# Antibody variants against bovine mitochondrial acyl carrier protein

The site on the carrier domain of bovine mitochondrial acyl carrier protein posed a problem of mixed chemistry. Exposed leucine, valine and methionine side chains lay among aspartates and glutamates, so a binder had to cover nonpolar surface while accommodating carboxylates that are costly to remove from water.

Target sequence: EGIKDRVLYVLKLYDKIDPEKLSVNSHFMKDLGLDSLDQVEIIMAMEDEFGFEIPDIDAEKLMCPQEIVDYIADKK

Starting antibody Fv: VH: QVQLVQSGAEVKKPGASVKVSCKAFGYTRLYYNIHWVRQAPGQGLEWVGWILIWDGTTNYAQKFQGRVTMTRDTSISTAYMELSRLRSDDTAVYYCARLLKLGKYSTIWGQGTMVTVSS VL: DIQMTQSPSSVSASVGDRVTIACRASESVGIKLNWYQQRPGKAPQLLIYAASNLASGVPSRFSGSGSGTDFTLTINSLQPEDFATYYCQQDKHSPLTFGGGTKLEIK

Backbone model:
Amino acid sequence: EGIKDRVLYVLKLYDKIDPEKLSVNSHFMKDLGLDSLDQVEIIMAMEDEFGFEIPDIDAEKLMCPQEIVDYIADKK
Amino acid sequence: QVQLVQSGAEVKKPGASVKVSCKAFGYTRLYYNIHWVRQAPGQGLEWVGWILIWDGTTNYAQKFQGRVTMTRDTSISTAYMELSRLRSDDTAVYYCARLLKLGKYSTIWGQGTMVTVSS
Amino acid sequence: DIQMTQSPSSVSASVGDRVTIACRASESVGIKLNWYQQRPGKAPQLLIYAASNLASGVPSRFSGSGSGTDFTLTINSLQPEDFATYYCQQDKHSPLTFGGGTKLEIK
């Protein structure tokens, strides 16, 4: 599927993310140095890209690209 | 459709405080942010700060630090901005907005709230 | 704070003209530069995000370019609805800062 590529594409546009350090398992806070505003904005951007809402209880748990990919794949 | 609807215009005297509300419609979850931006008459746009609705975390522009307080009431999907010790140069339209760094569809602005500070 | 400088402060143009608006940041903002359109009495609306990406529903006659400190908004073949004020805005660093605006007037 194209889900992984779309997730990574959106993330590569984020100014605080070094594309060379980005992998599907990179933790937003621990590995990429992002804060909670960044994580909220990333989830909202994914909703925007994929066209559906991510419930609060699920959104707070998505801390790396692979978790987002898996979540979106499960919901299609 | 997500909409941000703000409280009505306010007229205040110098030294008073104002509290502007911003209610979100069409979006029942709490995992979003709200920015506040003001515009003095005939002037450009000035960022005041943001609040994360989910946990209430705030960040204020240094210019407003100590005079602005942003809060939210999650039970009614409403964000607030309170500005204290008002001066005549605080006269402006105050906007709430959902601003995204990466999104092309999710940027939404409220209609604005005119706050007039006059003696 | 990152100071955003727009030029010109105003421009008069006719329907069908091509207009270019410049925005300069006091230090590098990478590609984190947005453009907004504001019609009189209305809230701003996003036109361009991340320097060059069109927001949803924005006509292709709008384009953005630049990176670092120097950015340009171009409007090709002006339409009557394009007469408004345009703002650049950086979102790389807190506080978010806006340019002073460029008012685009008919004639």
């Amino acid at each position: 599927e194209g889900i992984k590529d779309r997730v990574l594409y959106v993330l590569k546009l984020y100014d605080k993310i070094d594309p060379e350090k980005l992998s599907v398992n990179s933790h937003f806070m621990k590995d990429l140095g992002l804060d909670s505003l960044d994580q909220v904005e990333i989830i909202m951007a994914m909703e925007d890209e994929f066209g559906f809402e991510i419930p609060d209880i699920d959104a707070e748990k998505l801390m790396c690209p692979q978790e987002i990919v898996d979540y979106i794949a499960d919901k299609k | 459709q997500v909409q941000l609807v703000q409280s009505g215009a306010e007229v205040k005297k110098p030294g008073a405080s104002v509290k502007v509300s911003c209610k979100a419609f069409g979006y029942t979850r709490l995992y979003y942010n709200i920015h506040w931006v003001r515009q003095a008459p005939g002037q450009g746009l000035e960022w005041v700060g943001w609040i994360l609705i989910w946990d209430g975390t705030t960040n204020y522009a240094q210019k407003f630090q100590g005079r602005v307080t942003m809060t939210r009431d999650t039970s009614i999907s409403t964000a607030y901005m309170e500005l204290s010790r008002l001066r005549s140069d605080d006269t402006a339209v105050y906007y709430c907005a959902r601003l995204l760094k990466l999104g092309k569809y999710s940027t939404i602005w409220g209609q604005g709230t005119m706050v007039t500070v006059s003696s | 704070d990152i100071q955003m400088t727009q030029s010109p402060s105003s421009v008069s143009a006719s329907v069908g003209d091509r207009v270019t608006i410049a925005c300069r940041a006091s230090e590098s903002v990478g590609i984190k530069l947005n453009w907004y359109q504001q019609r009189p009495g209305k809230a701003p609306q996003l036109l361009i995000y991340a320097a060059s990406n069109l927001a949803s529903g924005v006509p292709s006659r709008f384009s953005g370019s630049g990176s670092g400190t120097d950015f340009t908004l171009t409007i090709n073949s002006l339409q009557p609805e394009d007469f408004a004020t345009y703002y650049c805005q950086q979102d790389k660093h807190s506080p978010l800062t806006f340019g002073g605006g460029t008012k685009l007037e008919i004639k």

All structures and binding effects described here came from computation rather than measurement. Binder residues are labelled heavy or light, and numbering runs sequentially along each chain instead of following an antibody scheme.

## 1. Heavy Asn33→Val

Heavy Asn33→Val was predicted to leave binding about unchanged from the start. In CDR-H1, the asparagine had rested against target Leu37 and hydrogen-bonded to target Glu41. Valine kept only the leucine contact, and its better nonpolar match may have offset the lost bond. The starting design remained the current lead.

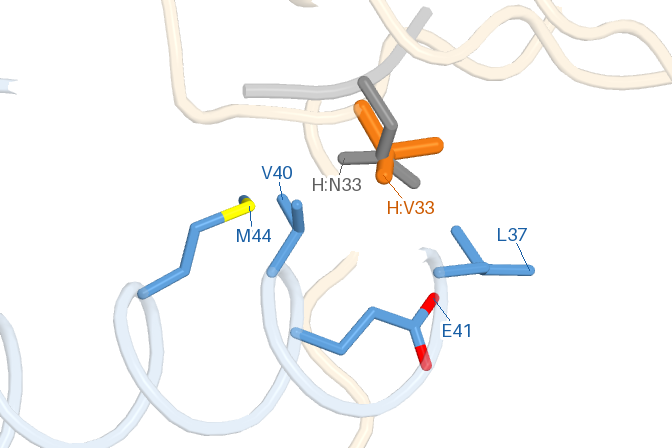
Heavy Asn33→Val, with the old side chain in gray, the new one in orange, and target Leu37, Val40, Glu41 and Met44 in blue. The close-ups each come from a single predicted structure, whose polar contacts are dashed; the description keeps to bonds found in a majority of the models.

## 2. Heavy His35→Arg

Where heavy His35→Arg was made, predicted affinity slipped. This CDR-H1 histidine had only grazed target Glu41. Although arginine might seem a natural partner for that acid, the variant could not be placed reliably on the target, so no contacts were available to explain the loss. The mutation was dropped.

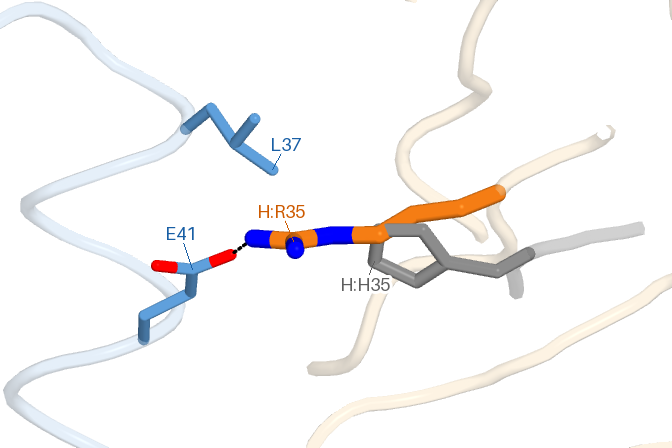
Heavy His35→Arg, shown with target Leu37 and Glu41.

## 3. Heavy Leu99→Ile

With heavy Leu99→Ile, the binder ranked far above the current lead in predicted binding. Both side chains made only marginal contact with target Glu41 from CDR-H3, and the differences appeared elsewhere. Heavy Thr28 gained a hydrogen bond to target Glu53, heavy Arg29 settled against target Glu47, and heavy Leu102 reached target Ile42, while heavy Lys101 left target Tyr14.

Moving the side-chain branch nearer the backbone may have adjusted how the loops sat, though the local contacts did not explain so large a gain. This variant became the current lead.

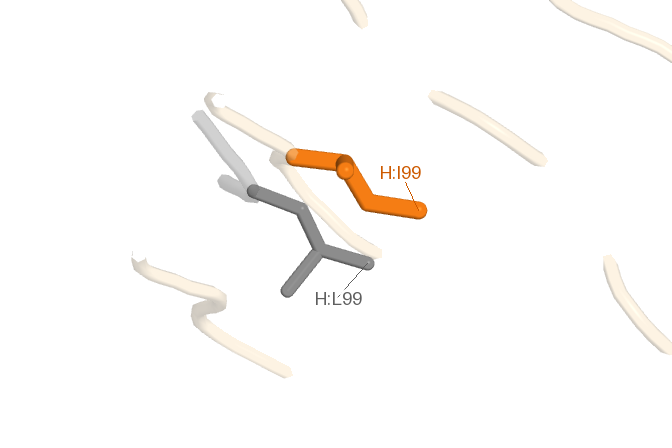
Heavy Leu99→Ile, with no target residue near enough to be drawn.

## 4. Heavy Leu102→Glu with light Lys32→Arg, Lys92→Arg and Leu96→Phe

Applied to the current lead, heavy Leu102→Glu with light Lys32→Arg, Lys92→Arg and Leu96→Phe favored predicted binding. The pose shifted. In CDR-L1, light Arg32 kept the lysine's salt bridge to target Asp15, added another to target Glu41, hydrogen-bonded to target Tyr14 and lay against target Lys16. Two CDR-L3 positions that had lacked stable contacts joined in: light Arg92 paired with target Asp15, and light Phe96 met target Leu37.

Heavy Glu102 gave up the leucine's contacts with target Val10, Leu13, Tyr14, Ile42 and Ala45, and sat near the like charge of target Asp48. Among other changes, light Ile31 reached target Asp15 and heavy Thr28 lost its hydrogen bond. The light-chain gains plausibly outweighed the costs, but this variant could not apportion credit. All four mutations were carried forward.

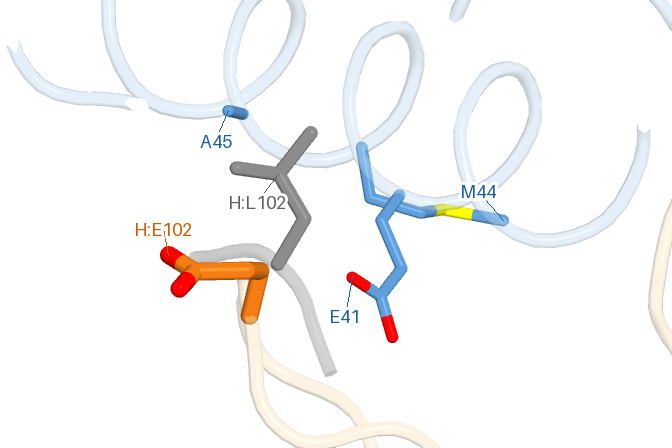
Heavy Leu102→Glu, with the old binder laid onto the new pose beside target Glu41, Met44 and Ala45.

## 5. Heavy Asn33→Val

With heavy Asn33→Val introduced into this new background, affinity was expected to increase. The asparagine had by now lost its hydrogen bond to target Glu41 and touched only target Leu37. Valine kept that contact, and heavy Lys101 gained a salt bridge to target Glu41. Unlike in variant 1, the nonpolar side chain had no bond to sacrifice, which probably explained the different result. This variant became the current lead.

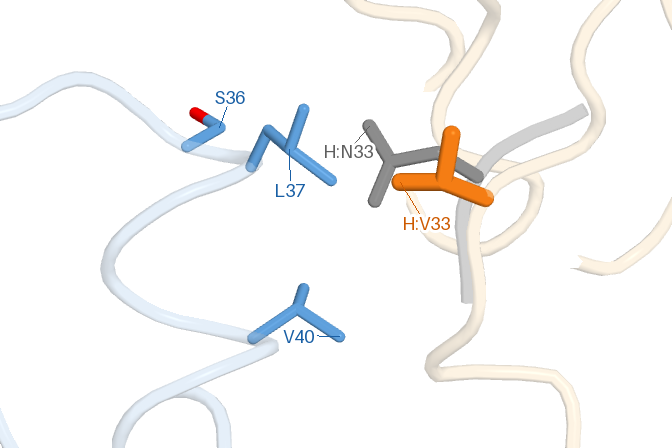
Heavy Asn33→Val, shown with target Ser36, Leu37 and Val40.

## 6. Heavy Leu30→Val

The heavy Leu30→Val mutant showed diminished binding in the prediction. This CDR-H1 position hydrogen-bonded to target Asp56 through its backbone both before and after, so the contacts did not explain the decline. A β-branched side chain may have suited the loop's conformation less well. Leucine was retained.

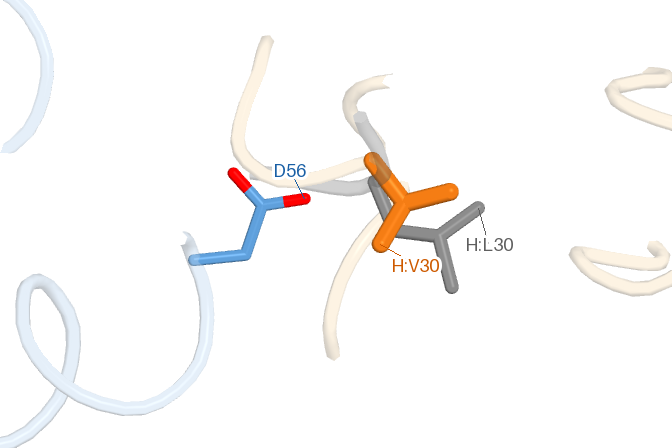
Heavy Leu30→Val, shown with target Asp56.

## 7. Heavy Tyr31→Ser

Heavy Tyr31→Ser was predicted to weaken binding greatly. The CDR-H1 tyrosine had spread across target Gln39, Val40, Asp56, Ala59 and Glu60, bridging two helices and hydrogen-bonding to the glutamine. Serine kept the backbone bond to target Asp56 and added another hydrogen bond there, but reached none of the others. That polar gain apparently could not replace the ring's broad coverage, and tyrosine stayed.

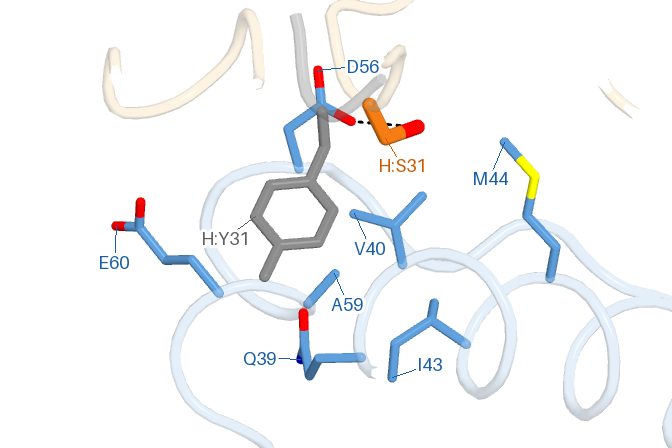
Heavy Tyr31→Ser among target Gln39, Val40, Asp56, Ala59, Glu60 and their neighbors.

## 8. Heavy Arg29→Leu, Leu30→Tyr, Tyr32→Ser and His35→Tyr

Where heavy Arg29→Leu, Leu30→Tyr, Tyr32→Ser and His35→Tyr were made together in CDR-H1, predicted affinity fell sharply. No trustworthy arrangement of the complex emerged. In the current lead, heavy Arg29 formed salt bridges with target Glu47, Glu53 and Asp56 and bonded to the backbone of target Ile54. Heavy Leu30 supplied a backbone bond, while heavy Tyr32 and His35 only brushed the target.

Removing a cation from that acidic cluster was a plausible cause, but its effect could not be separated from the other mutations. None was kept.

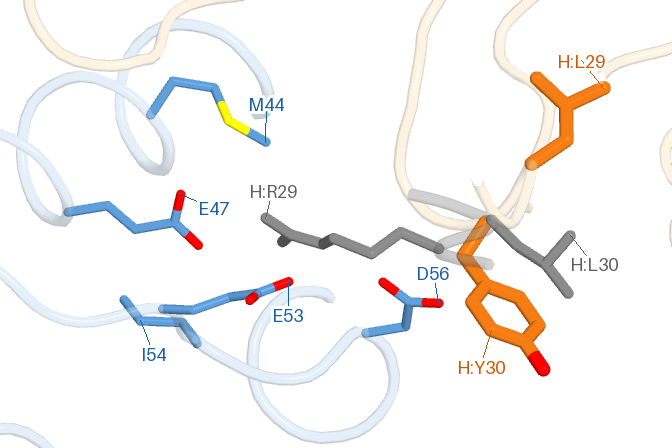
Heavy Arg29→Leu and Leu30→Tyr, with the variant laid onto the earlier pose beside target Met44, Glu47, Glu53, Ile54 and Asp56.

## 9. Light Arg92→Asn

With light Arg92→Asn, the binder ranked far below the current lead in predicted binding. The shorter, neutral asparagine scarcely reached target Asp15, with which arginine had formed a salt bridge. Light Arg32 also lost its contact with target Lys16 and its bridge to target Glu41. New heavy-chain contacts with target Val40, Glu41 and Met44 did not compensate, suggesting that the light chain's charge network mattered more. Arginine was retained.

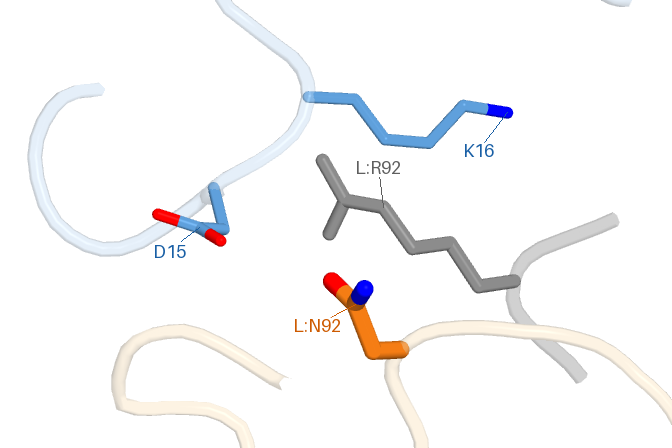
Light Arg92→Asn, shown with target Asp15 and Lys16.

## 10. Heavy Leu30→Thr

Applied to the current lead, heavy Leu30→Thr disfavored computed binding. Threonine preserved the backbone bond to target Asp56 and even added a hydrogen bond to the same residue. Since threonine and valine are both β-branched, their shared decline pointed toward a conformational cost that the contacts did not reveal. The mutation was set aside.

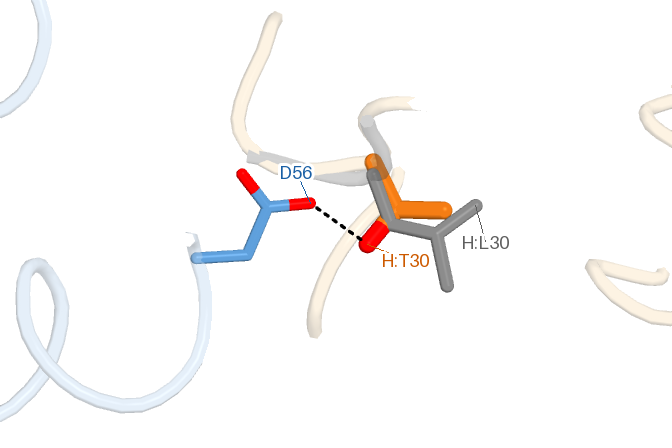
Heavy Leu30→Thr, shown with target Asp56.

## 11. Heavy Tyr31→Phe, Lys101→Leu, Glu102→Tyr and Gly103→Ser

After heavy Tyr31→Phe, Lys101→Leu, Glu102→Tyr and Gly103→Ser, affinity was expected to stay about level. Heavy Phe31 lost the hydrogen bond to target Gln39 but covered the same patch, plus target Ile43. In CDR-H3, heavy Leu101 forfeited the salt bridge to target Glu41. Heavy Tyr102 removed the like-charge pairing with target Asp48 and lay against target Tyr14, Glu41 and Ala45, while heavy Ser103 met target Met44. Gains and losses may have cancelled, and the current lead stood.

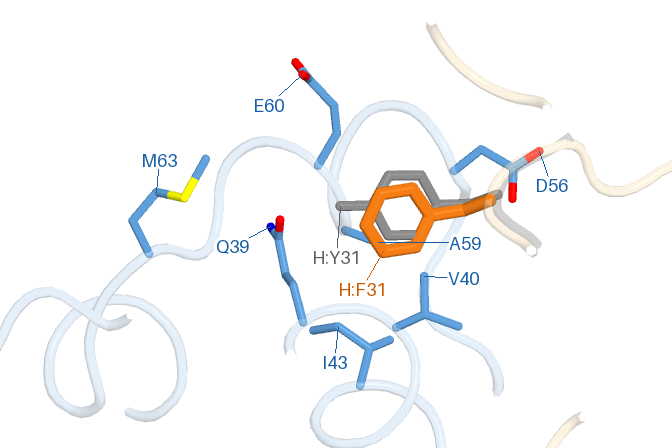
Heavy Tyr31→Phe among target Gln39, Val40, Ile43, Asp56, Ala59, Glu60 and Met63.

## 12. Light Ile31→Val

In the light Ile31→Val mutant, predicted binding was preserved. The smaller CDR-L1 side chain still rested against target Asp15, and its backbone gained a hydrogen bond to that residue. Isoleucine's extra carbon seemed dispensable, but the swap brought no clear advantage and was not carried forward.

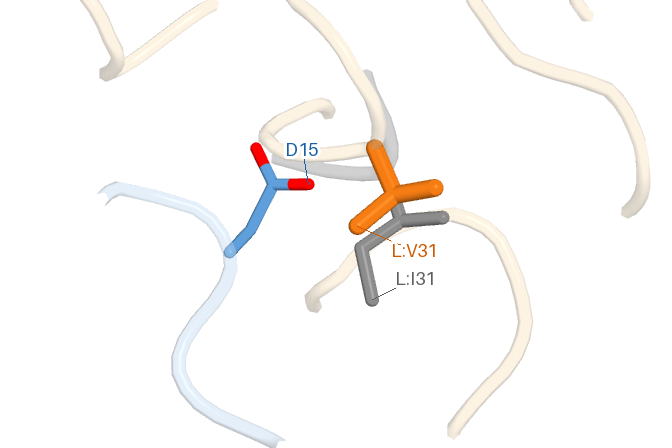
Light Ile31→Val, shown with target Asp15.

## 13. Heavy Leu30→Asn and Gly103→Lys with light Val29→Arg and Arg92→His

Heavy Leu30→Asn and Gly103→Lys with light Val29→Arg and Arg92→His were predicted to leave binding essentially unchanged. Heavy Asn30 kept the backbone bond to target Asp56, and heavy Lys103 lay against target Asp48, which glycine had hardly reached. Light Arg29 found no lasting partner. Light His92 traded the salt bridge to target Asp15 for contact with target Lys16, and light Ile31 also left that aspartate.

Losing light Arg92 was therefore tolerable in this combination, perhaps because histidine's contact or the added positive charges compensated. The current lead was kept.

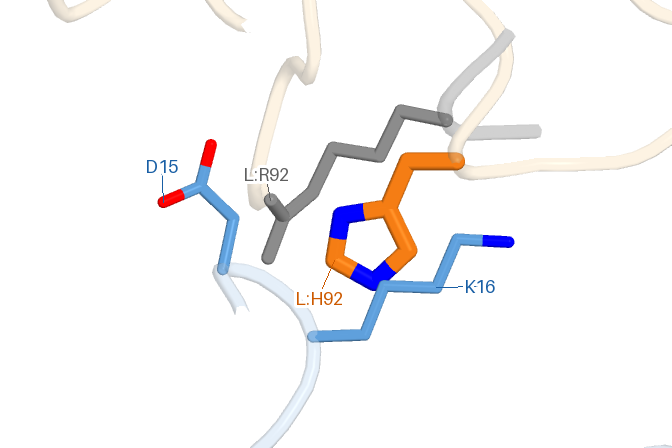
Light Arg92→His, shown with target Asp15 and Lys16.

## 14. Light Gly30→Glu

Where light Gly30→Glu was made, modelled affinity slipped. The CDR-L1 glycine had just skimmed target Asp15. Glutamate put a negative charge beside that acid, and the salt bridge from light Arg92 disappeared. Repulsion and the disrupted pairing were the likely causes, and glycine stayed.

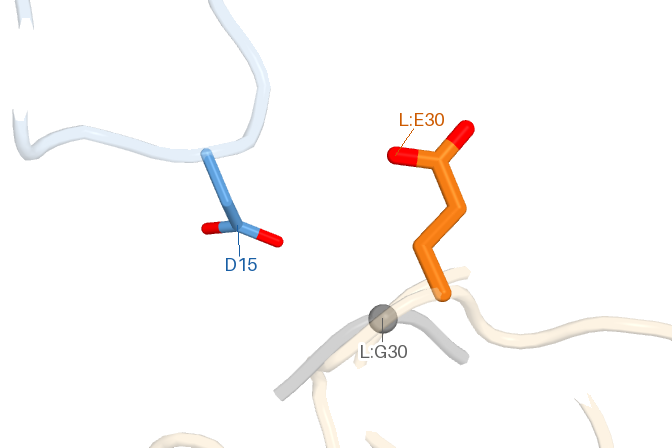
Light Gly30→Glu, shown with target Asp15.

## 15. Light Arg32→Lys

With light Arg32→Lys, predicted binding ranked far below that of the current lead. Lysine retained the contacts with target Asp15 and Lys16 and the salt bridge to target Glu41, so its own contacts did not explain the drop. Elsewhere, heavy Lys101 exchanged its bridge to target Glu41 for contact with target Met44, and heavy Glu102 moved away from target Asp48.

Arginine's broad guanidinium group may have organized the surrounding charges better than lysine could. This reversal isolated one mutation from variant 4 and supported keeping it.

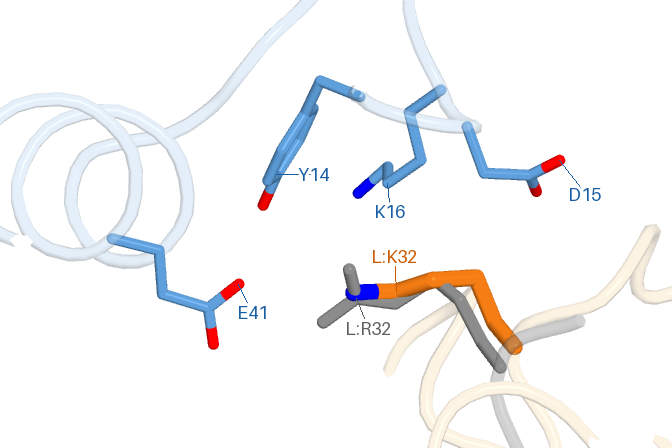
Light Arg32→Lys, shown with target Tyr14, Asp15, Lys16 and Glu41.

## 16. Heavy Tyr31→Ile

Applied to the current lead, heavy Tyr31→Ile strongly disfavored predicted binding. Isoleucine touched only target Val40 and Asp56, and the hydrogen bonds to target Gln39 and Asp56 were lost. Heavy Trp54 also left target Ile57, and light Arg92 lost its salt bridge. Alongside the serine and phenylalanine variants, this suggested that the position needed an aromatic ring and that hydrophobicity alone was insufficient. The mutation was dropped.

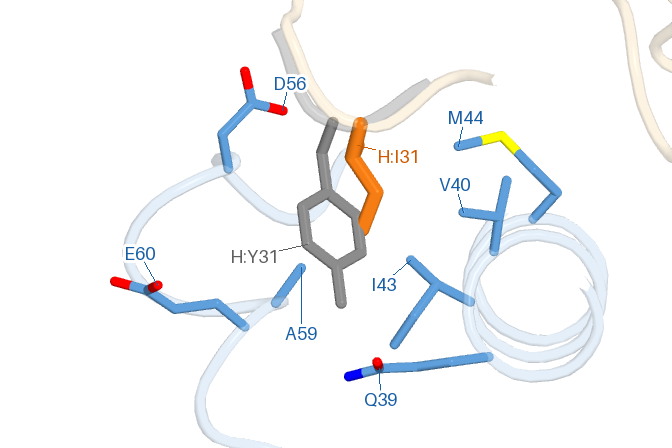
Heavy Tyr31→Ile among target Gln39, Val40, Asp56, Ala59, Glu60 and their neighbors.

## The best design and what the target favored

Variant 5 was the best design overall, with a confidently modelled interface and predicted binding far better than the start. It carried heavy Asn33→Val, Leu99→Ile and Leu102→Glu, together with light Lys32→Arg, Lys92→Arg and Leu96→Phe.

Final sequence: VH: QVQLVQSGAEVKKPGASVKVSCKAFGYTRLYYVIHWVRQAPGQGLEWVGWILIWDGTTNYAQKFQGRVTMTRDTSISTAYMELSRLRSDDTAVYYCARILKEGKYSTIWGQGTMVTVSS VL: DIQMTQSPSSVSASVGDRVTIACRASESVGIRLNWYQQRPGKAPQLLIYAASNLASGVPSRFSGSGSGTDFTLTINSLQPEDFATYYCQQDRHSPFTFGGGTKLEIK

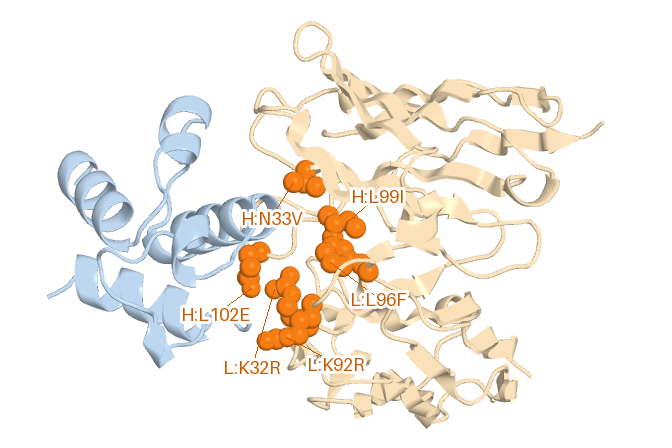
The whole final complex, with the target in pale blue, the binder in pale orange and the side chains that differ from the start as orange spheres.

The predictions favored an aromatic ring at heavy 31, spanning two target helices, and well-placed cations facing the acids. Light Arg32 and heavy Lys101 engaged target Glu41, light Arg92 engaged target Asp15, and heavy Arg29 met target Glu47, Glu53 and Asp56. Of these cations, only the light-chain arginines were tested singly. Target Leu37 was covered by nonpolar heavy Val33, heavy Trp50 and light Phe96, with valine preferred only once the asparagine had lost its hydrogen bond. Isoleucine was strongly favored over leucine at heavy 99 despite minimal target contact.

The predictions argued against β-branched residues at heavy 30, serine or isoleucine at heavy 31, arginine at heavy 35, glutamate at light 30, lysine at light 32 and asparagine at light 92. Like charges persisted between heavy Glu102 and target Asp48 and between light Asp91 and target Glu41, but neither pairing was shown to help. Overall, the predictions favored preserving the ring's coverage and the network of salt bridges over adding an isolated hydrogen bond.